Target, a CSD domain-containing protein: MPTGKVKFYDDEKGFGFISSDDGQEVFLHASALPAGAVVKAGSRLEFGIADGKRGAQALSVRVLEAPPSLVKLKRKSADDMAIIVEDLVKLLDGIGANLRRGKYPDRAHGAKIAAVLRRVADDLDA

Starting design, a 91-residue minibinder with three helices: SKLEDALSLLRDAMDAFLEISAAEAEEEIHSEEDYYLFLIEARLSFLDFLGKARAHFAENGVEEEPESKELLKEFRRKFEEFMAEIRKKYQ

Here is the predicted structure of the unmutated complex.
Amino acid sequence: MPTGKVKFYDDEKGFGFISSDDGQEVFLHASALPAGAVVKAGSRLEFGIADGKRGAQALSVRVLEAPPSLVKLKRKSADDMAIIVEDLVKLLDGIGANLRRGKYPDRAHGAKIAAVLRRVADDLDA
Amino acid sequence: SKLEDALSLLRDAMDAFLEISAAEAEEEIHSEEDYYLFLIEARLSFLDFLGKARAHFAENGVEEEPESKELLKEFRRKFEEFMAEIRKKYQ
């Protein structure tokens, strides 16, 4: 099976690109990864290749090697954070109005709201 | 060249980012709550992507090239246009 190195991976959107050892660019979607697998730039993979919507696409991925994890914390700009906080105020206003009517967000929305609040709190504390 | 390879890869990644983000908007935004969640999450994801894009340029020794800086500025413009379209559509 072909092998290669992850050149780029966006874990938020669940996609990236592999450079195969013969130089081919291969699209990687998170759905091709084994359950629980973590990949990042520098990971070495073994994979099948098929034709997909964006050209060559990886199948049946196995992680061979991953580089050490480096944690880099960089504070977001005040301008970007202001936009995020402004939208968060609007989200919370809507949630509050529904709570006053006796209505909680459903379980899935509650989980998303909680995740967003944690991310914003971490960014402000950065 | 390392510069052209990095630019080509990141342009493809940026196109995929926007395409996936547009599909997520169509699938997820059904309420005012969904709308604000989408706006917040999309911007957080965009900022994370920029960090990874800069790291990719740095790993290839091309972070300071004018072409690399211009691609990041172009992507921010495209992202802000996408967000403005979402705000107009779902306001």
């Amino acid at each position: 099976m072909p092998t290669g190195k992850v050149k780029f991976y966006d874990d938020e959107k669940g996609f990236g690109f592999i450079s195969s050892d013969d130089g081919q660019e291969v699209f990687l979607h998170a759905s091709a990864l084994p359950a629980g697998a973590v990949v990042k730039a520098g990971s070495r993979l073994e994979f099948g290749i098929a034709d997909g919507k964006r050209g060559a696409q990886a199948l049946s991925v196995r992680v061979l090697e991953a580089p050490p994890s480096l944690v880099k914390l960089k504070r977001k700009s005040a301008d970007d954070m202001a936009i995020i906080v402004e939208d968060l105020v609007k989200l919370l206003d809507g949630i509050g109005a529904n709570l006053r009517r006796g209505k909680y967000p459903d379980r899935a929305h509650g989980a998303k709201i909680a995740a967003v609040l944690r991310r914003v709190a971490d960014d402000l504390d950065a | 060249s390392k510069l052209e390879d990095a630019l080509s890869l990141l342009r493809d990644a940026m196109d995929a980012f926007l395409e996936i983000s547009a599909a997520e908007a169509e699938e997820e935004i059904h309420s005012e709550e969904d709308y604000y969640l989408f706006l917040i999450e999309a911007r957080l994801s965009f900022l994370d992507f920029l960090g990874k894009a800069r790291a990719h340029f740095a790993e290839n020794g091309v972070e300071e090239e004018p072409e690399s800086k211009e691609l990041l500025k172009e992507f921010r413009r495209k992202f802000e246009e996408f967000m403005a379209e979402i705000r107009k559509k779902y306001q």

The site had two parts. Binder helix 1 lay across the target's strands, where aromatic F8, F15 and F17 sat beside a charged turn running from D10 to K13. Binder helix 2 reached from there to the target's helices, which offered hydrophobic I84, L88, L91 and V116 among charged D80, D87 and K112. Binder helix 3 met the acidic edge of that surface. All structures and binding effects described here were computed, and none was measured.

## Candidate 1

Y36E+R76K was expected to leave affinity about where it started. In binder helix 2, glutamate at 36 kept the tyrosine's contact with target L91 but gave up D87 and K90. In helix 3, lysine at 76 did not maintain the salt bridge to target D80. These contacts appeared dispensable, and the starting design remained the best so far.

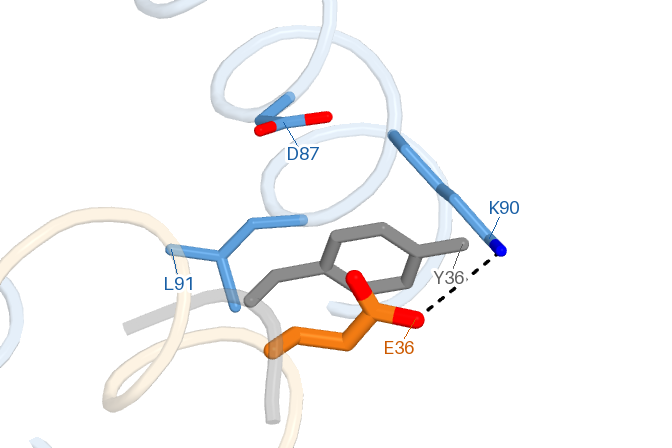
Y36E beside target D87, K90 and L91, with the old side chain gray, the new one orange and target residues blue. Only one of the repeated predictions is pictured each time, with dashes for its possible hydrogen bonds; only those that persist from model to model count as bonds in the text.

## Candidate 2

With R43M+H56E, predicted affinity was essentially unchanged, and neither mutation was kept. Methionine at 43 lay against target I83 and I84 as arginine had, without the salt bridge to D80. Farther along helix 2, position 56 exchanged a hydrogen bond to the backbone of target K7 for a salt bridge with that lysine.

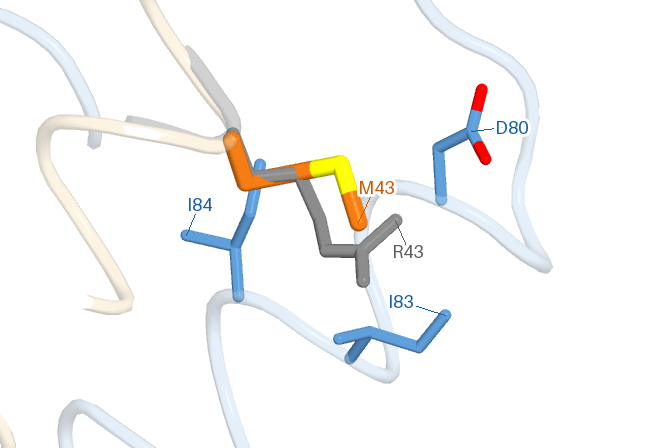
R43M with target D80, I83 and I84.

## Candidate 3

D34P+L47A was expected to be a weaker binder than the start and was dropped. Proline at 34 lost the hydrogen bond to target H109, while alanine at 47 touched target K76 but no longer D80. Reduced packing or proline's constraint on the beginning of helix 2 could have been responsible.

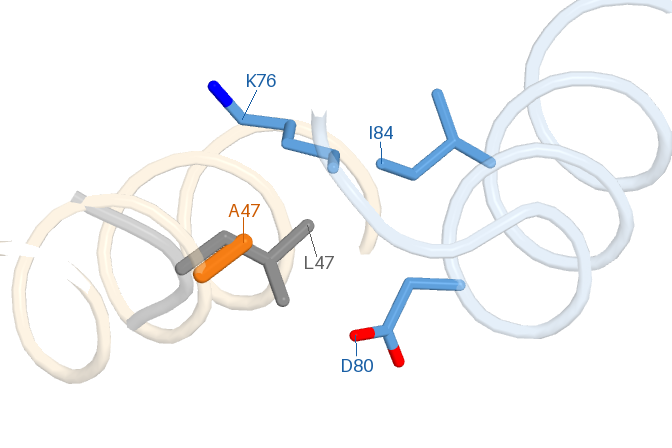
L47A near target K76, D80 and I84.

## Candidate 4

No clear change in affinity was expected from D12N+E28V, so the start was retained. In helix 1, asparagine at 12 replaced a like-charge approach to target E25 with a hydrogen bond and stayed against target F17. Valine at 28 gave up the salt bridge to target K112. The effects may have cancelled, or both may have been small.

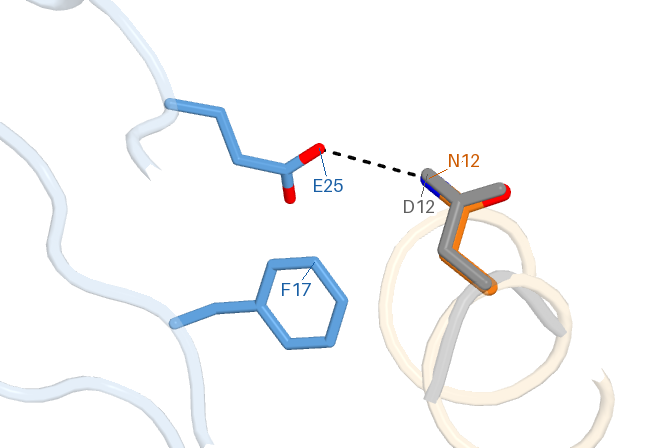
D12N alongside target F17 and E25.

## Candidate 5

E28Q+L39K was expected to bind about as well as the start and was not kept. Glutamine at 28 turned the salt bridge with target K112 into a hydrogen bond. Lysine at 39 added a salt bridge to target D87, which leucine had only rested against, while binder R43 lost its bridge to target D80.

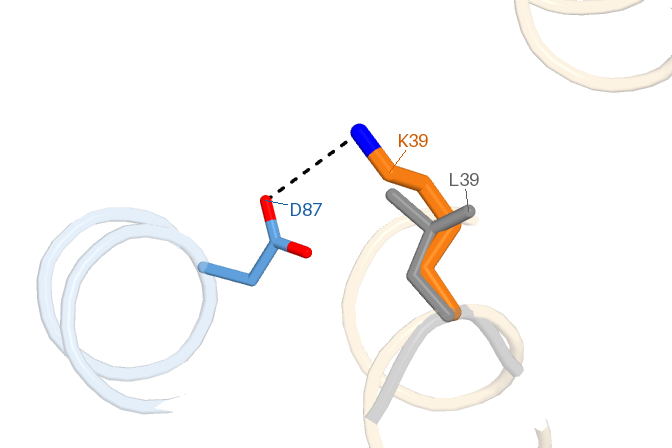
L39K next to target D87.

## Candidate 6

Predicted affinity held steady with E28M+E33D, and the pair was set aside. Methionine at 28 only grazed target K112, and the shorter acid at 33 shifted from target H109 to L91. The salt bridge from binder E28 again seemed to matter little.

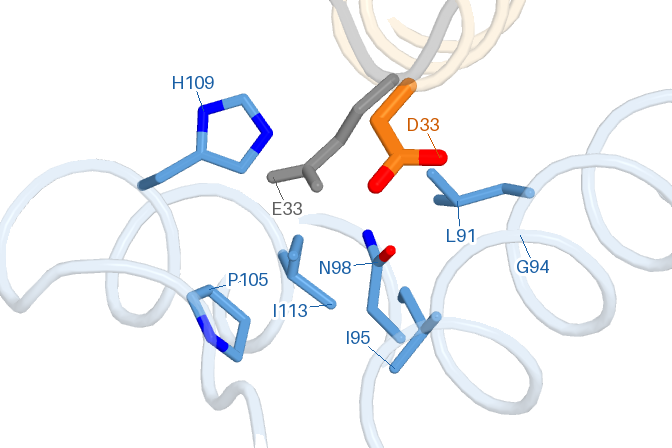
E33D among target residues including L91, H109 and I113.

## Candidate 7

A16E+E41Y was expected neither to enhance nor to reduce affinity, leaving the start in place. Glutamate at 16 reached beyond target F15 to F27 and formed a salt bridge with R54. Tyrosine at 41 leaned on target K112 but lost the salt bridge to it and the contact with V116, possibly offsetting the additions.

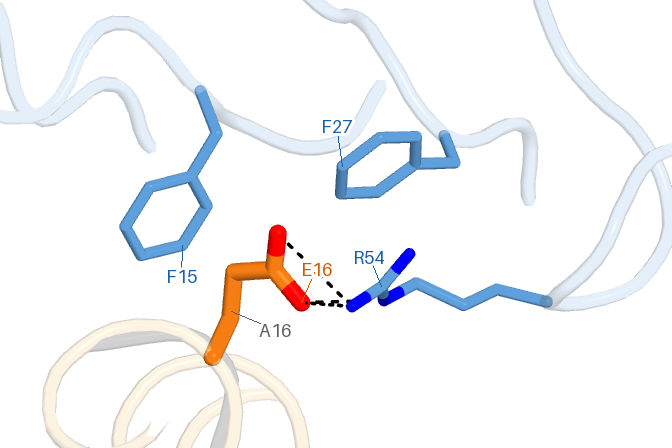
A16E with target F15, F27 and R54.

## Candidate 8

I40Y+K52R was expected to reduce affinity greatly and was discarded. Binder I40 had nestled among target D87, L88, L91 and V116. Tyrosine only brushed L91, and neighbouring binder Y36 lost its contacts too. Arginine at 52 retained target F8 and D11 and added a salt bridge to D10, so the likelier cause was a ring too bulky for the space around position 40.

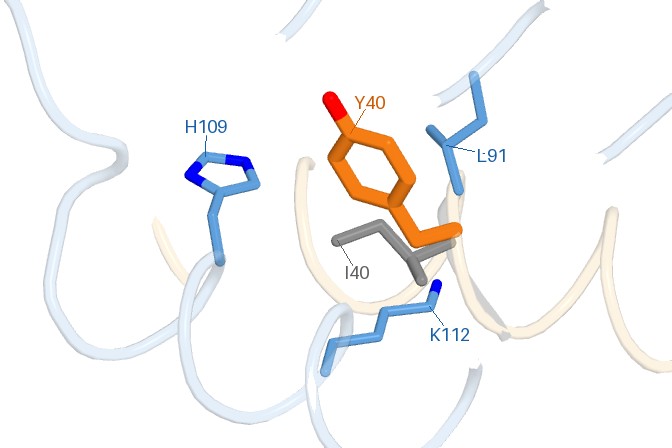
I40Y with target L91, H109 and K112, the old binder laid onto the new pose.

## Candidate 9

A weaker binder was expected from E33H+L47W, so the start stayed. Histidine at 33 moved from target H109 to L91 and G94 and hydrogen-bonded to the I95 backbone. Tryptophan at 47 kept target K76 but lost D80, as did binder R43. The large ring may have fitted poorly, although its effect was not isolated.

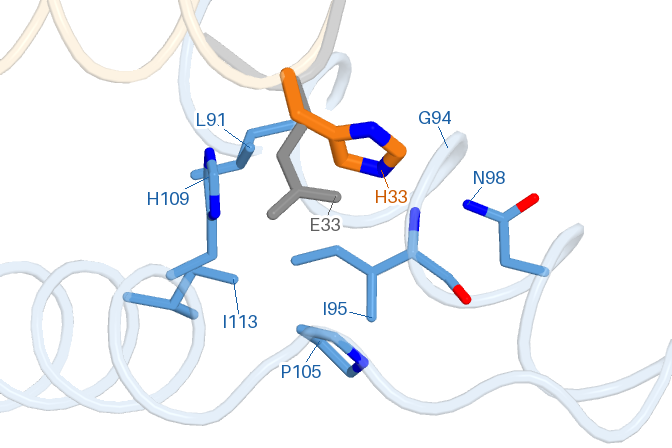
E33H amid target residues including L91, G94, I95 and H109.

## Candidate 10

F17H+L47H made little difference to expected affinity and was not carried forward. Binder H17 preserved the packing against target K13 and F15 and added a hydrogen bond to D10. Binder H47 stayed on target K76 and traded D80 for a hydrogen bond to the K74 backbone. Losing the D80 contact therefore seemed an incomplete explanation for candidates 3 and 9.

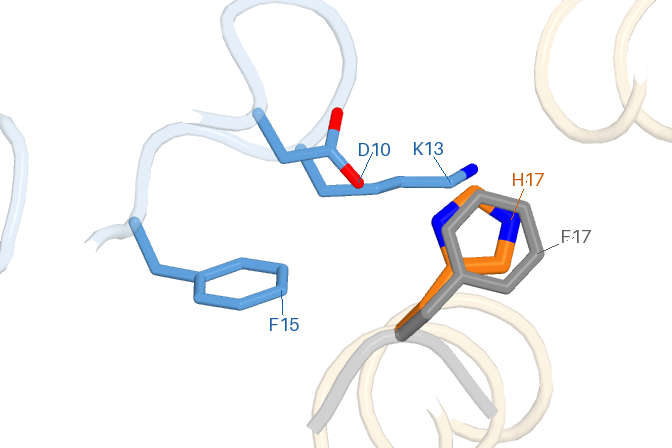
Binder F17H beside target D10, K13 and F15.

## Candidate 11

The Y36R+R76H variant was expected to match the start, which remained the best design so far. Arginine at 36 lay along target K90 and L91 despite sharing the lysine's charge, and lost D87. Histidine at 76 gave up the salt bridge to target D80. As in candidate 1, both positions appeared tolerant.

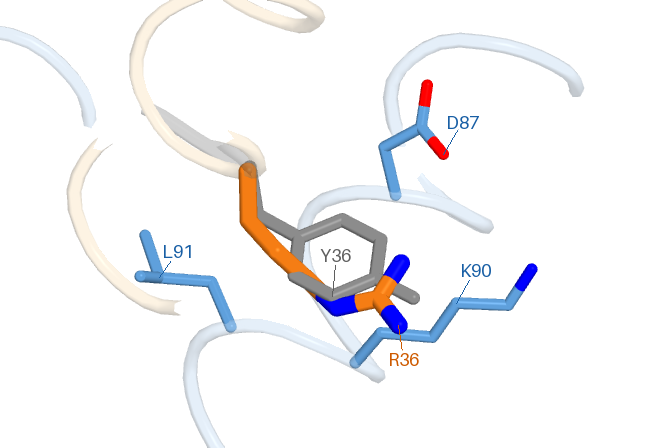
Y36R near target D87, K90 and L91.

## Candidate 12

D12R+D48N was expected to enhance affinity and became the best design so far. Both aspartates had faced acidic target residues. Arginine at 12 now formed a salt bridge with target E25 and a hydrogen bond to the R54 backbone. Asparagine at 48 removed a negative charge near target D10 and D11 and hydrogen-bonded to D11, while binder S45 gained a hydrogen bond to target E12. Relief of repulsion plausibly helped, though neither mutation could be credited alone.

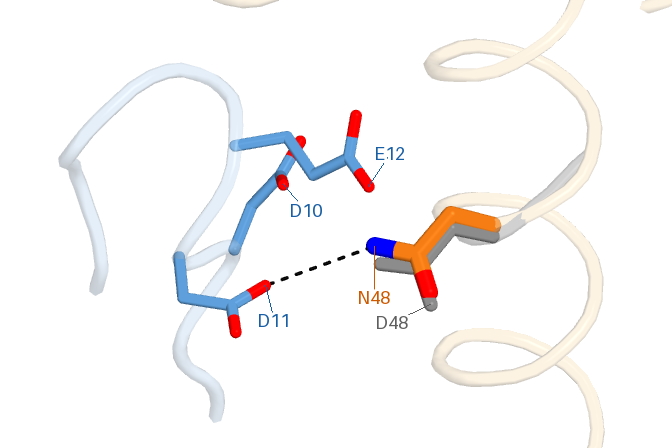
D48N facing target D10, D11 and E12.

## Candidate 13

Added to candidate 12, E33R+D34N was expected to leave affinity much the same, and it was not kept. Arginine at 33 rested on target H109 as glutamate had, while asparagine at 34 lost the hydrogen bond to it. Neither that bond nor negative charge at this end of helix 2 seemed essential.

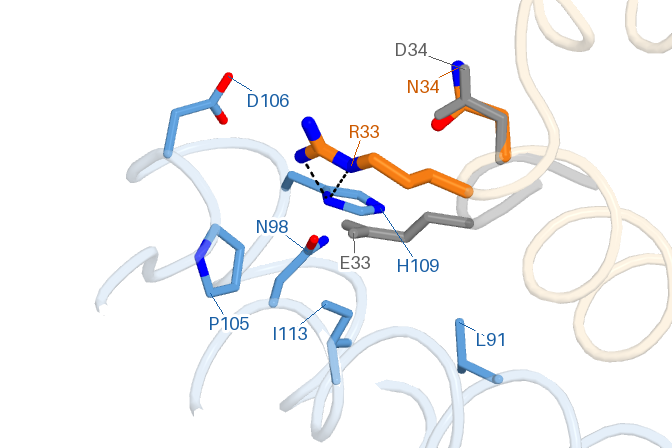
E33R+D34N near target residues including P105, D106 and H109.

## Candidate 14

L9H+E19Y was expected to be a stronger binder than candidate 12 and replaced it as the best design so far. In helix 1, position 9 shifted from target F17 to K7, and position 19 exchanged a salt bridge with target R54 for packing against it. An aromatic ring can lie favorably against arginine, but the contacts did not clearly explain the gain.

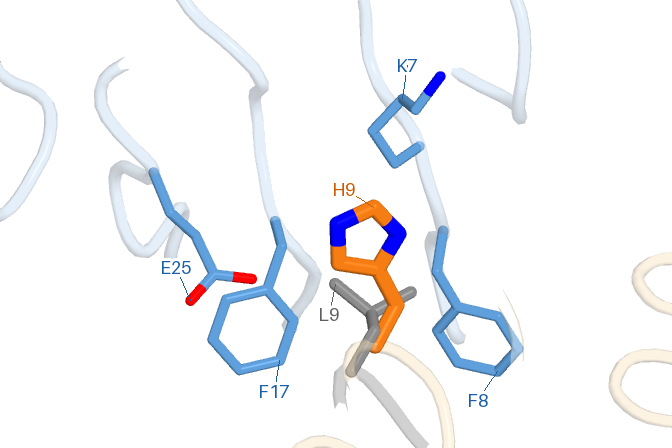
L9H with target K7, F8, F17 and E25.

## Candidate 15

For I20L+E41Q, expected affinity was on a par with candidate 14, which was retained. Leucine at 20 covered target K13 and F15 just as isoleucine had, and glutamine at 41 kept the contact with target V116. Both mutations roughly preserved side-chain size, consistent with the neutral result.

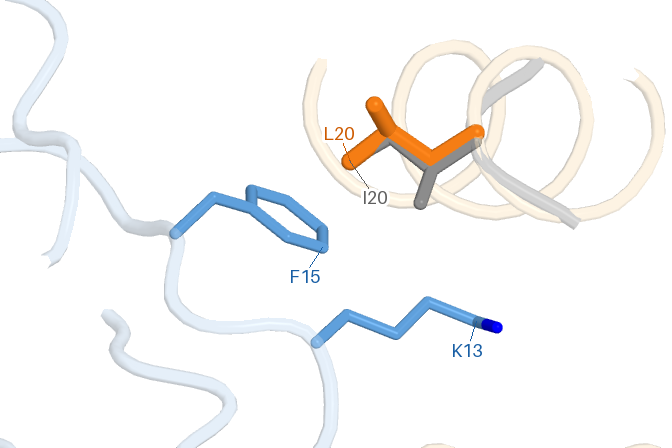
I20L beside target K13 and F15.

## Candidate 16

H9L+A16I was expected to enhance affinity over candidate 14, and both mutations were carried forward. The restored leucine at 9 touched target K7, F8 and F17, where histidine had reached only K7. Isoleucine at 16 placed a larger hydrophobic group than alanine on target F15. Together they probably covered the aromatic strands more fully.

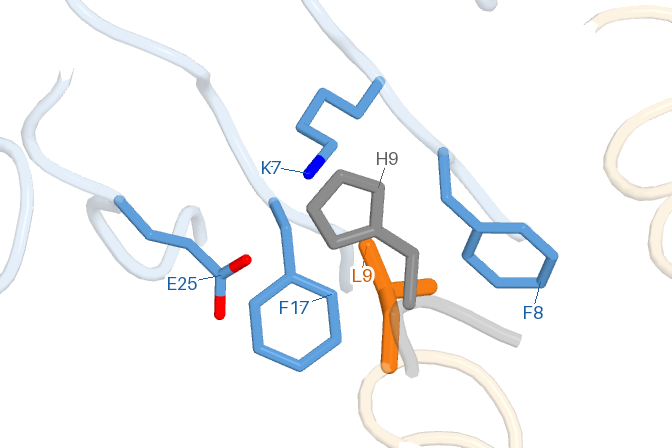
H9L with target K7, F8, F17 and E25.

## Candidate 17

I16Y+N48Y was expected to be a much weaker binder than candidate 16 and was dropped. Tyrosine at 16 extended from target F15 to F27 and R54. Tyrosine at 48 kept target D11 and E12 and reached L73, but binder K52 lost target Y9 and its salt bridge to D11. Crowding beside the acidic turn was one possibility, though the contacts alone did not account for so large a decline.

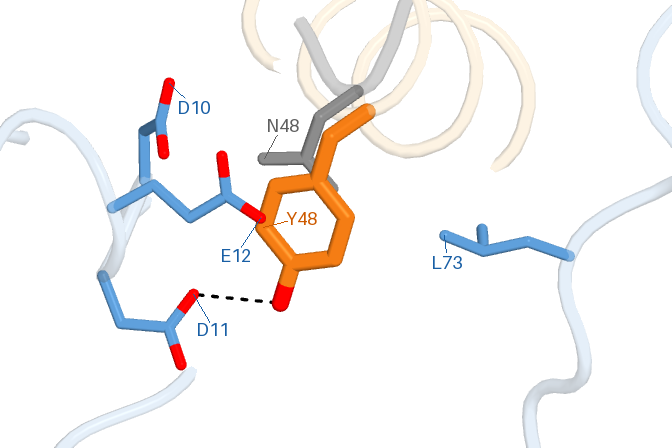
N48Y among target D10, D11, E12 and L73.

## Candidate 18

S21W+L44E was expected to reduce affinity sharply, so candidate 16 stayed. Tryptophan at 21 settled against target K13, which serine had scarcely reached. Glutamate at 44 formed a salt bridge with target R119 but lost leucine's contact with I84 and approached acidic D123. Binder I40 and E41 also lost contacts, suggesting that a charge at 44 disturbed the hydrophobic middle of helix 2.

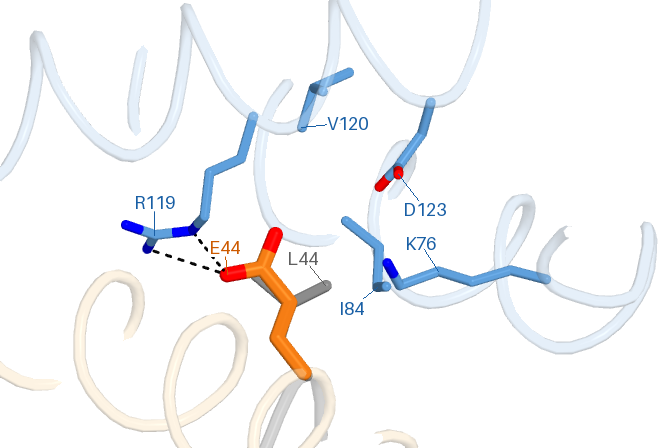
L44E with target K76, I84, R119, V120 and D123.

## Candidate 19

E33P+F57L was expected to have no appreciable effect on affinity and was not adopted. Proline at 33 loosened the contact with target H109, at a position that had already tolerated aspartate and arginine. Neither phenylalanine nor leucine at binder position 57 touched the target consistently.

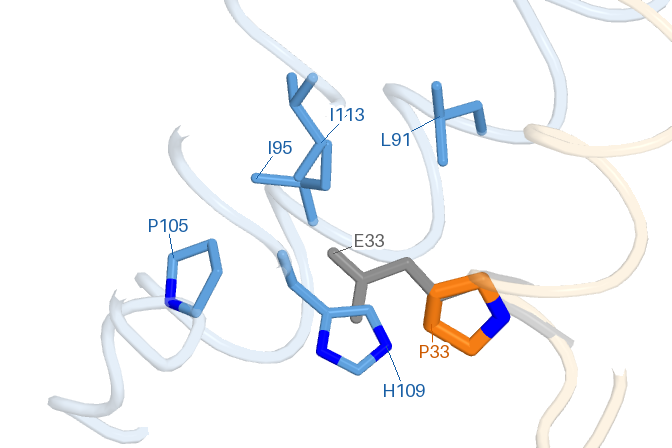
E33P near target L91, I95, P105, H109 and I113.

## The final design

Candidate 16 was the best overall, differing from the start by D12R+A16I+E19Y+D48N. It was expected to be a much stronger binder than the starting design, and its interface was predicted with confidence.

Final sequence: SKLEDALSLLRRAMDIFLYISAAEAEEEIHSEEDYYLFLIEARLSFLNFLGKARAHFAENGVEEEPESKELLKEFRRKFEEFMAEIRKKYQ

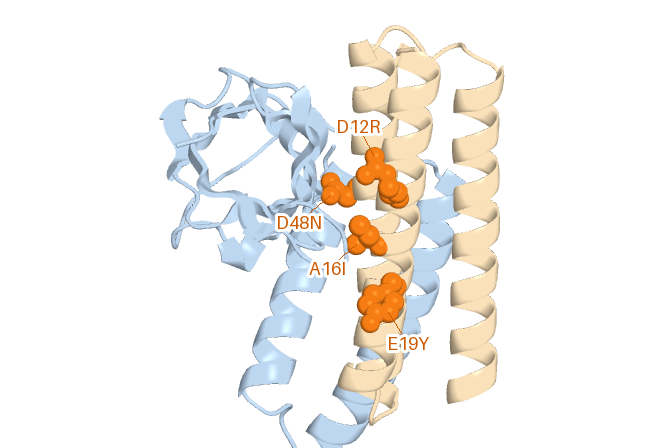
The final complex, with the target pale blue, the binder pale orange and side chains that differ from the start as orange spheres.

## What the target wanted

On the target's strands, the predictions favored hydrophobic cover for F8, F15 and F17, supplied by binder L9, L10, A13, I16, I20 and F49. On its helices, they favored aliphatic side chains, with binder L37, I40 and L44 spanning target I84, L88, L91 and V116. Near the target's acids they favored positive or neutral polar partners: binder R12 opposite target E25, and binder N48 and K52 beside target D11. Binder Y19 arrived in a favorable pair but had no steady contact in the final model, leaving its role uncertain.

Binder positions 28, 33, 36, 41 and 76 tolerated varied chemistry, and added salt bridges or contacts did not reliably enhance predicted affinity. Because mutations came in pairs, individual causes remained inferences. Within that limit, the predictions argued against a bulky ring at binder position 40, an acid at 44, acids at both 12 and 48, and tyrosines at both 16 and 48, and less strongly against a very small or very large side chain at 47.